Client: The target is a polyketide cyclase/dehydrase from leotiomyceta.

Target sequence: MPRVRIELDIAATPKQVRAVILDFPRYPEWHTSFIKSLTPIPPSRSPFDLIPGDKLVAAFDGSTIEPVVLNNTPAEFRWRGSAFLGAFAGEHYFEFRESEKVDGGCLFVHGEDYVGWLTWLFGEGWLGFARASVVAMYEGFSRDVKTRVEGLKRDGGSAS

Starting minibinder: FYAVLKVIFENPEYIERFIAGLYRALEKLKKAGISKEEYQEKKATIENIIEVAQDVLEIRRAQQ

Here is the predicted structure of the unmutated complex.
């Protein structure tokens, strides 16, 4: 099955990186190209309290979907989005691991597993010609996370 | 997955390849050994996606 998996070491703890990912209202301060906004359903629910089965409103450039949360732990935040009655579906995920390369740092894993029945029937070609562009977009998001988290530590000094 | 669809539908060449892939998926579906009801439902879904993709392709070609 096709998938995307991107790893990036960040000079901040896994907990600090996860806090930035779950701080949905502040996304416009550091990233506006791929993910425009995330909002829990209902909007009053804290992102930290999301559990499997809960829904989000996810806004992208020109599109809005309501993915379903599959996992929300200190190690992983994961959701599933779908289209065309579930024919195409993807599980988008972030992992927050201890870095082996940066002391006290986070190995930030960003990826997507494709799970829809038409994705399977379509086969290896699902991503083939579009893979480079999709990977670049997801890498850009990961770099923005790194820049944001490391910038918060440097600029704020004591506030991060 | 939204990113994949966005990338595909912005480029006429990618839309053409996507449509070709959907036709190949229809052929595989004929051979999947599923019930008549499931076959008709999935076939209709794929055909609807082809129609949408063809409409977008025409729009993109007109913009060139």
């Amino acid at each position: 099955m096709p998938r995307v998996r991107i790893e990036l070491d960040i000079a901040a703890t896994p907990k600090q990186v996860r806090a930035v990912i779950l701080d949905f209202p502040r996304y416009p301060e550091w990233h506006t190209s791929f993910i425009k906004s995330l909002t829990p359903i209902p909007p009053s629910r804290s992102p930290f309290d999301l559990i499997p089965g809960d829904k989000l409103v996810a806004a992208f450039d020109g599109s809005t979907i309501e993915p379903v949360v599959l996992n929300n732990t200190p190690a992983e935040f994961r959701w599933r989005g779908s289209a065309f009655l579930g024919a195409f579906a993807g599980e988008h995920y972030f992992e927050f691991r201890e870095s082996e390369k940066v002391d006290g740092g986070c190995l930030f894993v960003h990826g997507e597993d494709y799970v829809g029945w038409l994705t399977w029937l379509f086969g290896e070609g699902w991503l083939g010609f579009a893979r480079a562009s999709v990977v670049a977009m997801y890498e850009g998001f990961s770099r923005d996370v790194k820049t944001r988290v490391e910038g918060l530590k440097r600029d704020g000094g004591s506030a991060s | 997955f939204y990113a994949v669809l966005k990338v595909i539908f912005e480029n006429p060449e990618y839309i053409e390849r996507f449509i070709a892939g959907l036709y190949r998926a229809l052929e595989k579906l004929k051979k999947a050994g599923i019930s008549k009801e499931e076959y008709q439902e999935k076939k209709a879904t794929i055909e609807n996606i082809i129609e949408v993709a063809q409409d977008v392709l025409e729009i993109r070609r007109a913009q060139q």

Consultant: Every structure and binding effect here is a computed prediction, not a measurement.

Client: Is it true that Leu22Ser + Ala25Ile in the binder would leave binding unaffected?

Consultant: No, predicted binding drops. In the binder's second helix, Leu22 rests against target Phe122, whereas the small, polar serine finds no steady partner. Ile25 still meets target Leu121, but binder Lys28 loses its packing and backbone hydrogen bond there. Either mutation could be responsible.

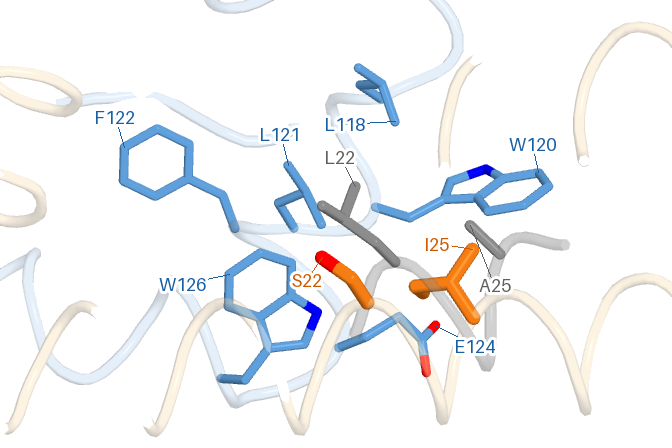
Leu22Ser + Ala25Ile, with old side chains gray, new ones orange and target residues, including Leu121 and Phe122, blue. In every panel, a dashed line is a polar contact in that particular model; the text goes by what most predictions agree on, which may be fewer bonds.

Client: I'm deciding whether to order the Lys42Arg variant. Does it bind better or worse than the running best?

Consultant: Neither, it's predicted to be about the same. In the third helix, both long, positive side chains lie against target Trp117. The starting design remains the running best.

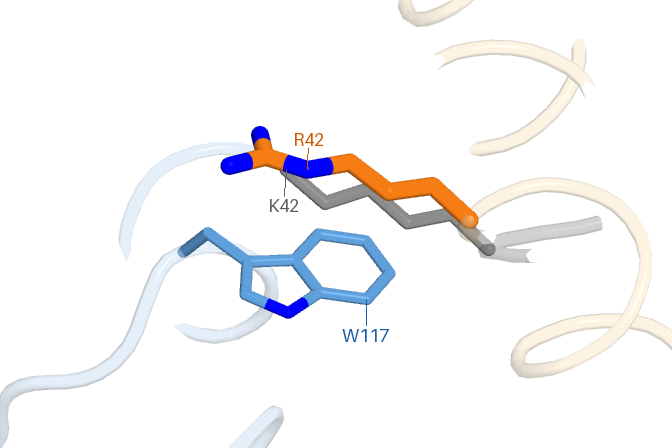
Lys42Arg beside target Trp117.

Client: Sort Lys42Asn into one of three bins: stronger binder, weaker binder, or no change.

Consultant: No predicted change. The shorter, neutral asparagine still reaches target Trp117, which suggests that this contact needs no positive charge.

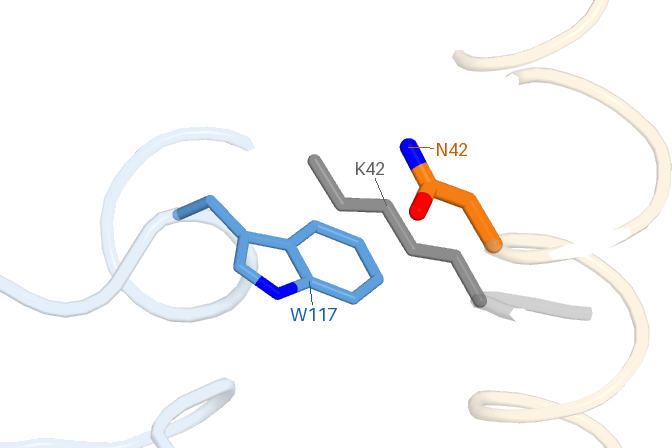
Lys42Asn beside target Trp117.

Client: Would Arg17Met tighten or loosen the grip on the target?

Consultant: Neither, the predictions say. Methionine replaces arginine against target Phe129, so this second-helix contact probably relies more on the side chain's nonpolar stretch than on its charge.

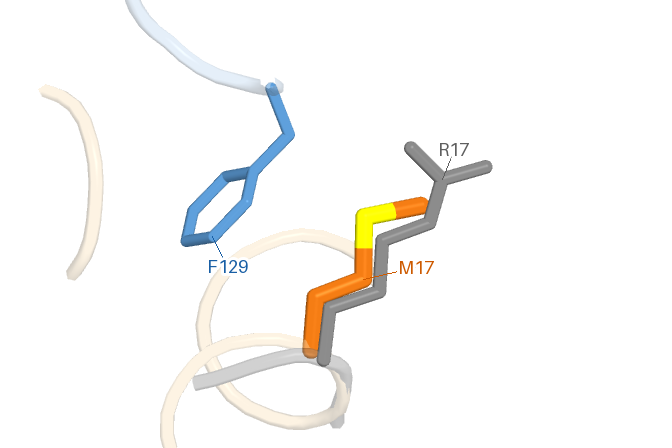
Arg17Met beside target Phe129.

Client: Does Leu5Phe + Leu22Met help or hurt?

Consultant: Neither, as modelled. Phe5, in the first helix, keeps target Trp126 and adds Phe88. Met22 keeps target Phe122 and adds Phe88 and Leu118. These hydrophobic replacements seem tolerated, but their extra contacts bring no clear gain.

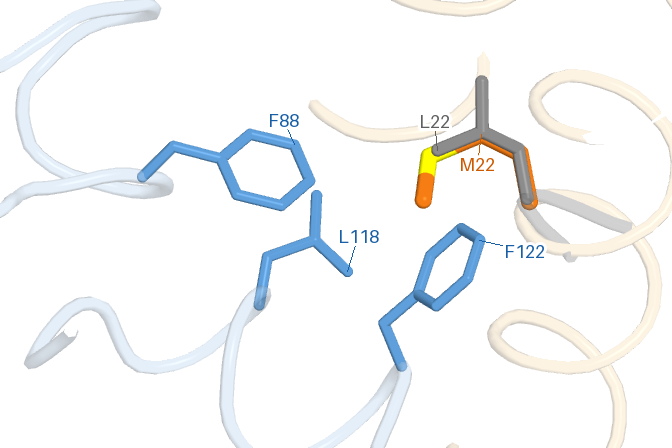
Leu22Met among target Phe88, Leu118 and Phe122.

Client: After Ile8Thr + Leu29Phe, how well does this binder bind?

Consultant: Probably about as well as before, by prediction. Position 8 in the first helix trades packing against target Phe129 for packing and a hydrogen bond with Trp126. Position 29 in the second shifts from target Leu121 to Trp117. The gains may offset the losses.

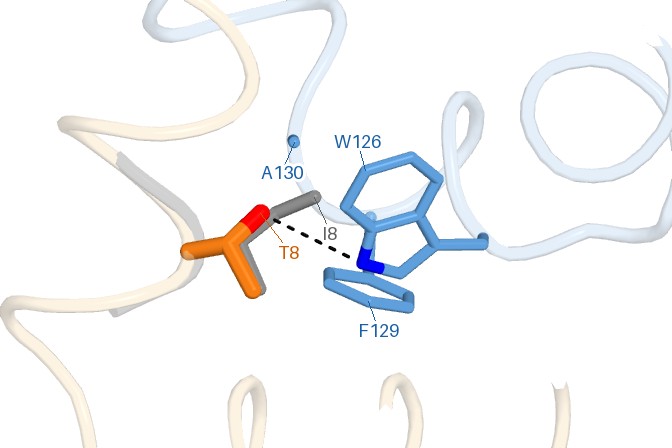
Ile8Thr near target Trp126 and Phe129.

Client: Is it true that Ala25Arg + Thr45Asn would leave binding unaffected?

Consultant: No, binding is expected to drop. Arg25 adds target Leu118 to its Leu121 contact, and Asn45, in the third helix, keeps target Trp117 while hydrogen bonding to the Phe84 backbone. However, binder Lys28 again loses its hold on target Leu121. A larger residue at 25 may displace it, or these polar groups may suit the oily surface poorly. The starting design stays.

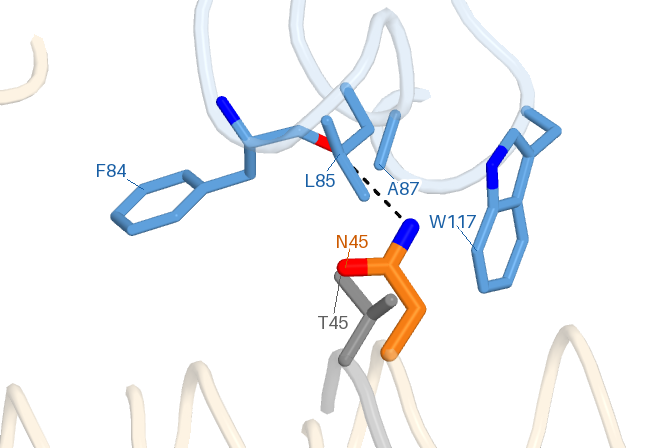
Thr45Asn near target Phe84, Leu85 and Trp117.

Client: I'm considering ordering Ala3Met. Does it bind better or worse than the running best?

Consultant: Neither, predicted binding is about the same. In the first helix, Ala3 sits against target Met137 and Tyr138. Methionine keeps both and extends to target Phe34 and Phe60. There seems to be room for a longer side chain, but no clear reward for filling it.

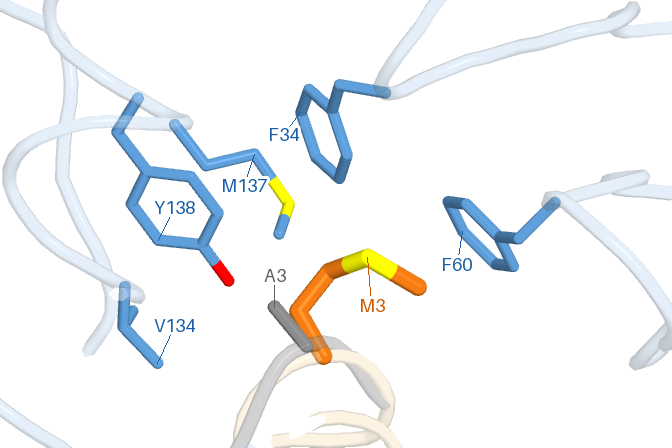
Ala3Met among target Phe34, Phe60, Met137 and Tyr138.

Client: Sort Lys6Arg + Leu29Arg: stronger, weaker, or no change?

Consultant: No change in the prediction. In the first helix, Arg6 turns lysine's simple contact with target Asp61 into a salt bridge. Arg29 gives up leucine's packing against target Leu121 for a hydrogen bond to the Trp117 backbone. Polar bonds compete with water, so they may only make up for the lost packing.

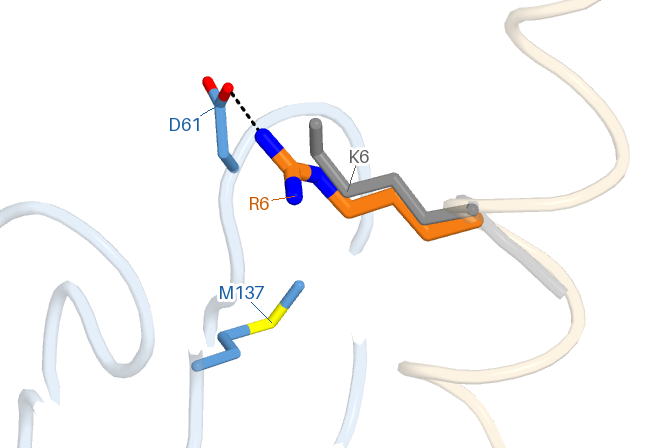
Lys6Arg near target Asp61 and Met137.

Client: Would Gly21Leu + Thr45Met tighten or loosen the grip?

Consultant: Tighten it, as modelled. Gly21, in the second helix, only grazes target Phe122, while leucine reaches Phe122, Trp126 and Phe129. Met45 keeps threonine's contact with target Trp117 and adds Phe84 and Leu85. Both plausibly bury more hydrophobic surface, and leucine also favors a helix more than glycine does, though the two mutations' contributions can't be separated. Both carry forward in the new running best.

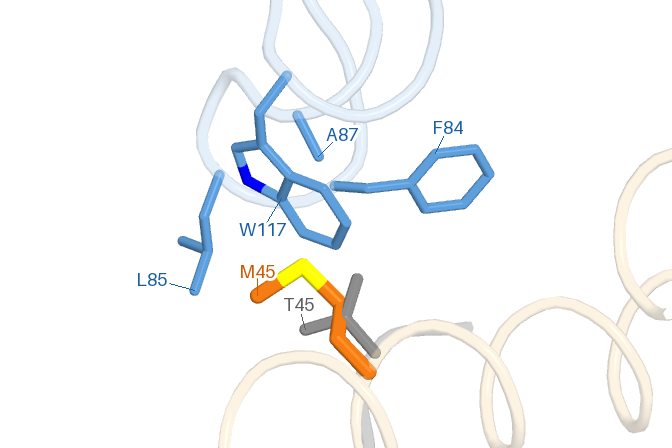
Thr45Met near target Phe84, Leu85 and Trp117.

Client: Does Leu5Ile + Arg17Gln help or hurt?

Consultant: Neither, by prediction. Ile5 meets target Phe88 as leucine does in the running best, and Gln17 takes over arginine's contact with target Phe129. Again, position 17 appears not to need a charge.

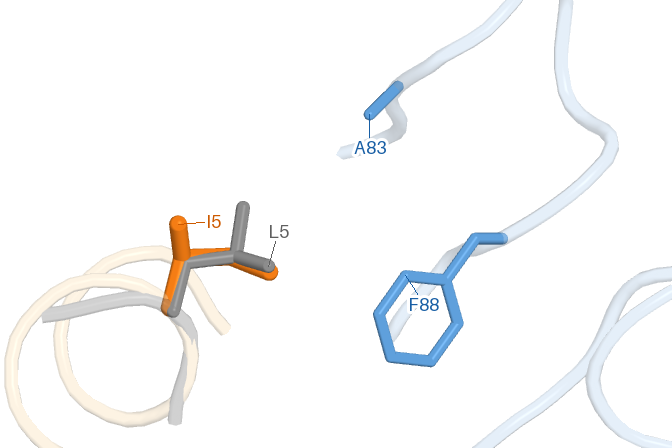
Leu5Ile near target Ala83 and Phe88.

Client: After Phe1Leu + Tyr2Lys, how well does it bind?

Consultant: It's expected to bind about as well as before. At the binder's N-terminus, Leu1 loses phenylalanine's contacts with target Gly81, Ala83, Gly90 and Tyr138, but gains Tyr114 and keeps Ser82, Phe88, Ala89 and the backbone hydrogen bond to Glu112. Lys2, like tyrosine, lies along target Phe60 and Ser63, and adds Ile65. Neither aromatic ring seems essential.

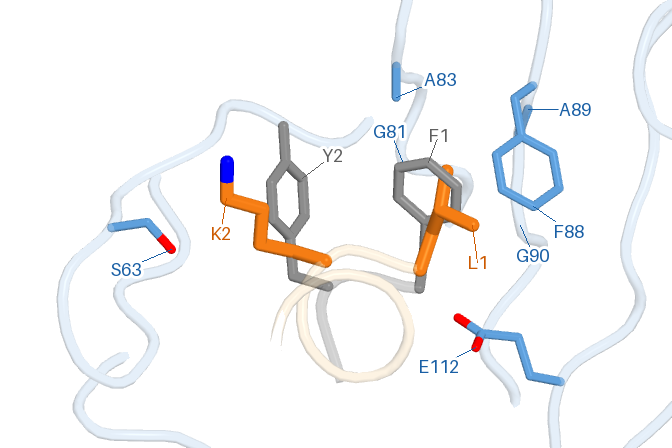
Phe1Leu + Tyr2Lys near target Ser63, Phe88, Ala89 and Glu112.

Client: Is it true that Arg17Lys + Met45Ile would leave binding unaffected?

Consultant: No, predicted binding rises. Lys17 stays against target Phe129. Ile45 keeps target Leu85 and Trp117 but lets go of Phe84, which binder Leu5 now touches. The less flexible isoleucine may fit this patch more readily, but the contacts don't clearly explain the gain, and neither mutation can be credited alone. Both join the running best.

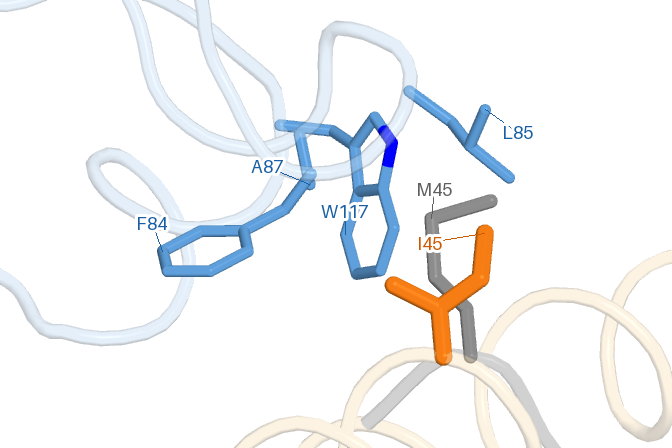
Met45Ile near target Phe84, Leu85 and Trp117.

Client: I'm weighing an order for Leu22Tyr + Lys42Arg. Is it better or worse than the running best?

Consultant: Far worse; predicted binding drops sharply. Tyr22 touches target Leu118 and Phe122 as leucine does, and Arg42 stays on target Trp117, so their partners don't explain it. Since Lys42Arg alone is neutral in the starting design, tyrosine is the likelier cause. Its rigid ring and hydroxyl may fit badly in a nonpolar spot that accepts leucine or methionine.

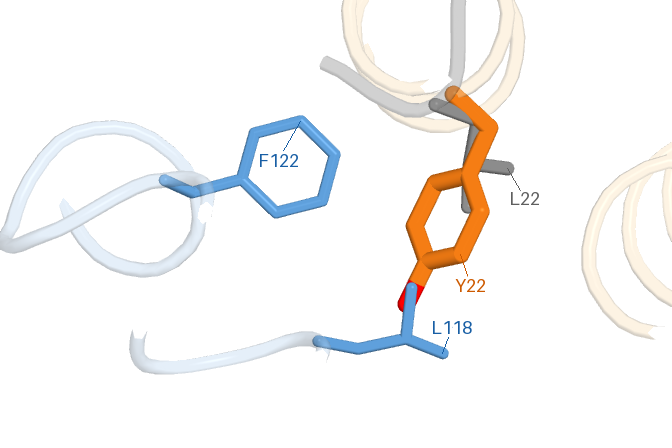
Leu22Tyr beside target Leu118 and Phe122.

Client: Which bin does Lys42Trp go in: stronger, weaker, or no change?

Consultant: Weaker, as computed. Tryptophan meets target Trp117 just as lysine does, so the contacts give no clear reason. With arginine and asparagine each tolerated here alone, the large ring may simply be too bulky. Lys42 stays.

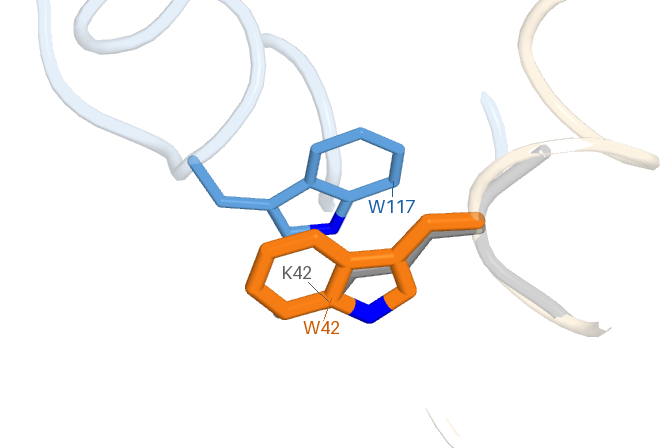
Lys42Trp beside target Trp117.

Client: Would Phe1Met tighten or loosen the grip?

Consultant: It's predicted to tighten it. Met1 keeps target Gly81, Ser82 and Phe88 and the backbone hydrogen bond to Glu112, while exchanging Ile65 and Ala83 for Ala89. Nearby, binder Ala3 gains target Phe34 and Met137, and binder Val4 swaps target Leu127 for Phe88. A slim, unbranched side chain may let the first helix settle in better. This mutation is kept.

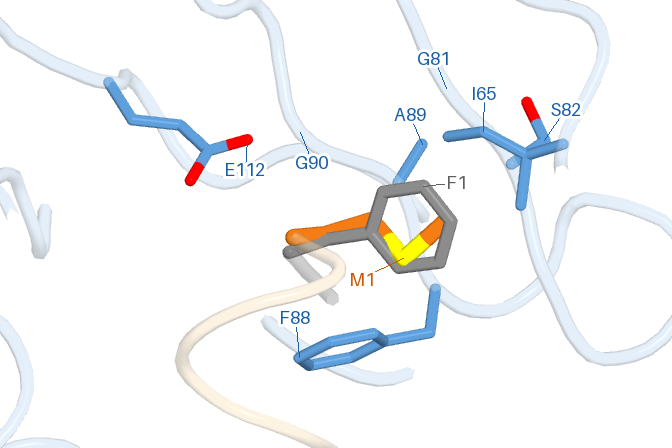
Phe1Met among target Gly81, Ser82, Phe88, Ala89 and Glu112.

Client: Which design is best overall?

Consultant: The one carrying Phe1Met + Arg17Lys + Gly21Leu + Thr45Ile relative to the start. It is predicted to bind far better than the starting design, and its interface is modelled with confidence.

Final sequence: MYAVLKVIFENPEYIEKFIALLYRALEKLKKAGISKEEYQEKKAIIENIIEVAQDVLEIRRAQQ

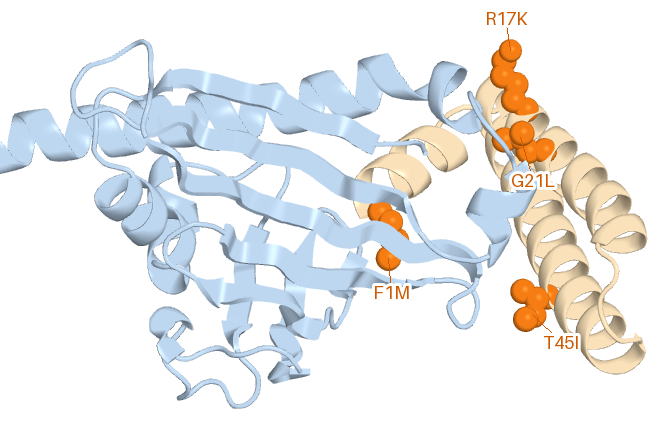
The whole final complex, with the target pale blue, the binder pale orange and the side chains that differ from the start as orange spheres.

Client: So what does this target want from a binder?

Consultant: The predictions favor medium-sized hydrophobic side chains against its aromatic-rich surface. At binder position 1 they favor methionine, lying against target Phe88 with its backbone bonded to Glu112. In the second helix they favor Leu21 against target Phe122, Trp126 and Phe129, and Leu22 against target Leu118 and Phe122. In the third, they favor Ile45 against target Leu85 and Trp117. Lys17 suits target Phe129, though neutral side chains also serve there. The gains involving positions 17, 21 and 45 all come from paired mutations, so individual credit is uncertain.

The predictions disfavor tryptophan at 42 and probably tyrosine at 22. Serine at 22, isoleucine or arginine at 25, and asparagine at 45 are suspect too, though each appears only in a pair. Keeping alanine at 25 seems to help binder Lys28 reach the backbone of target Leu121. Extra contacts or polar bonds alone don't reliably improve predicted binding; the shape of the hydrophobic fit appears to matter more.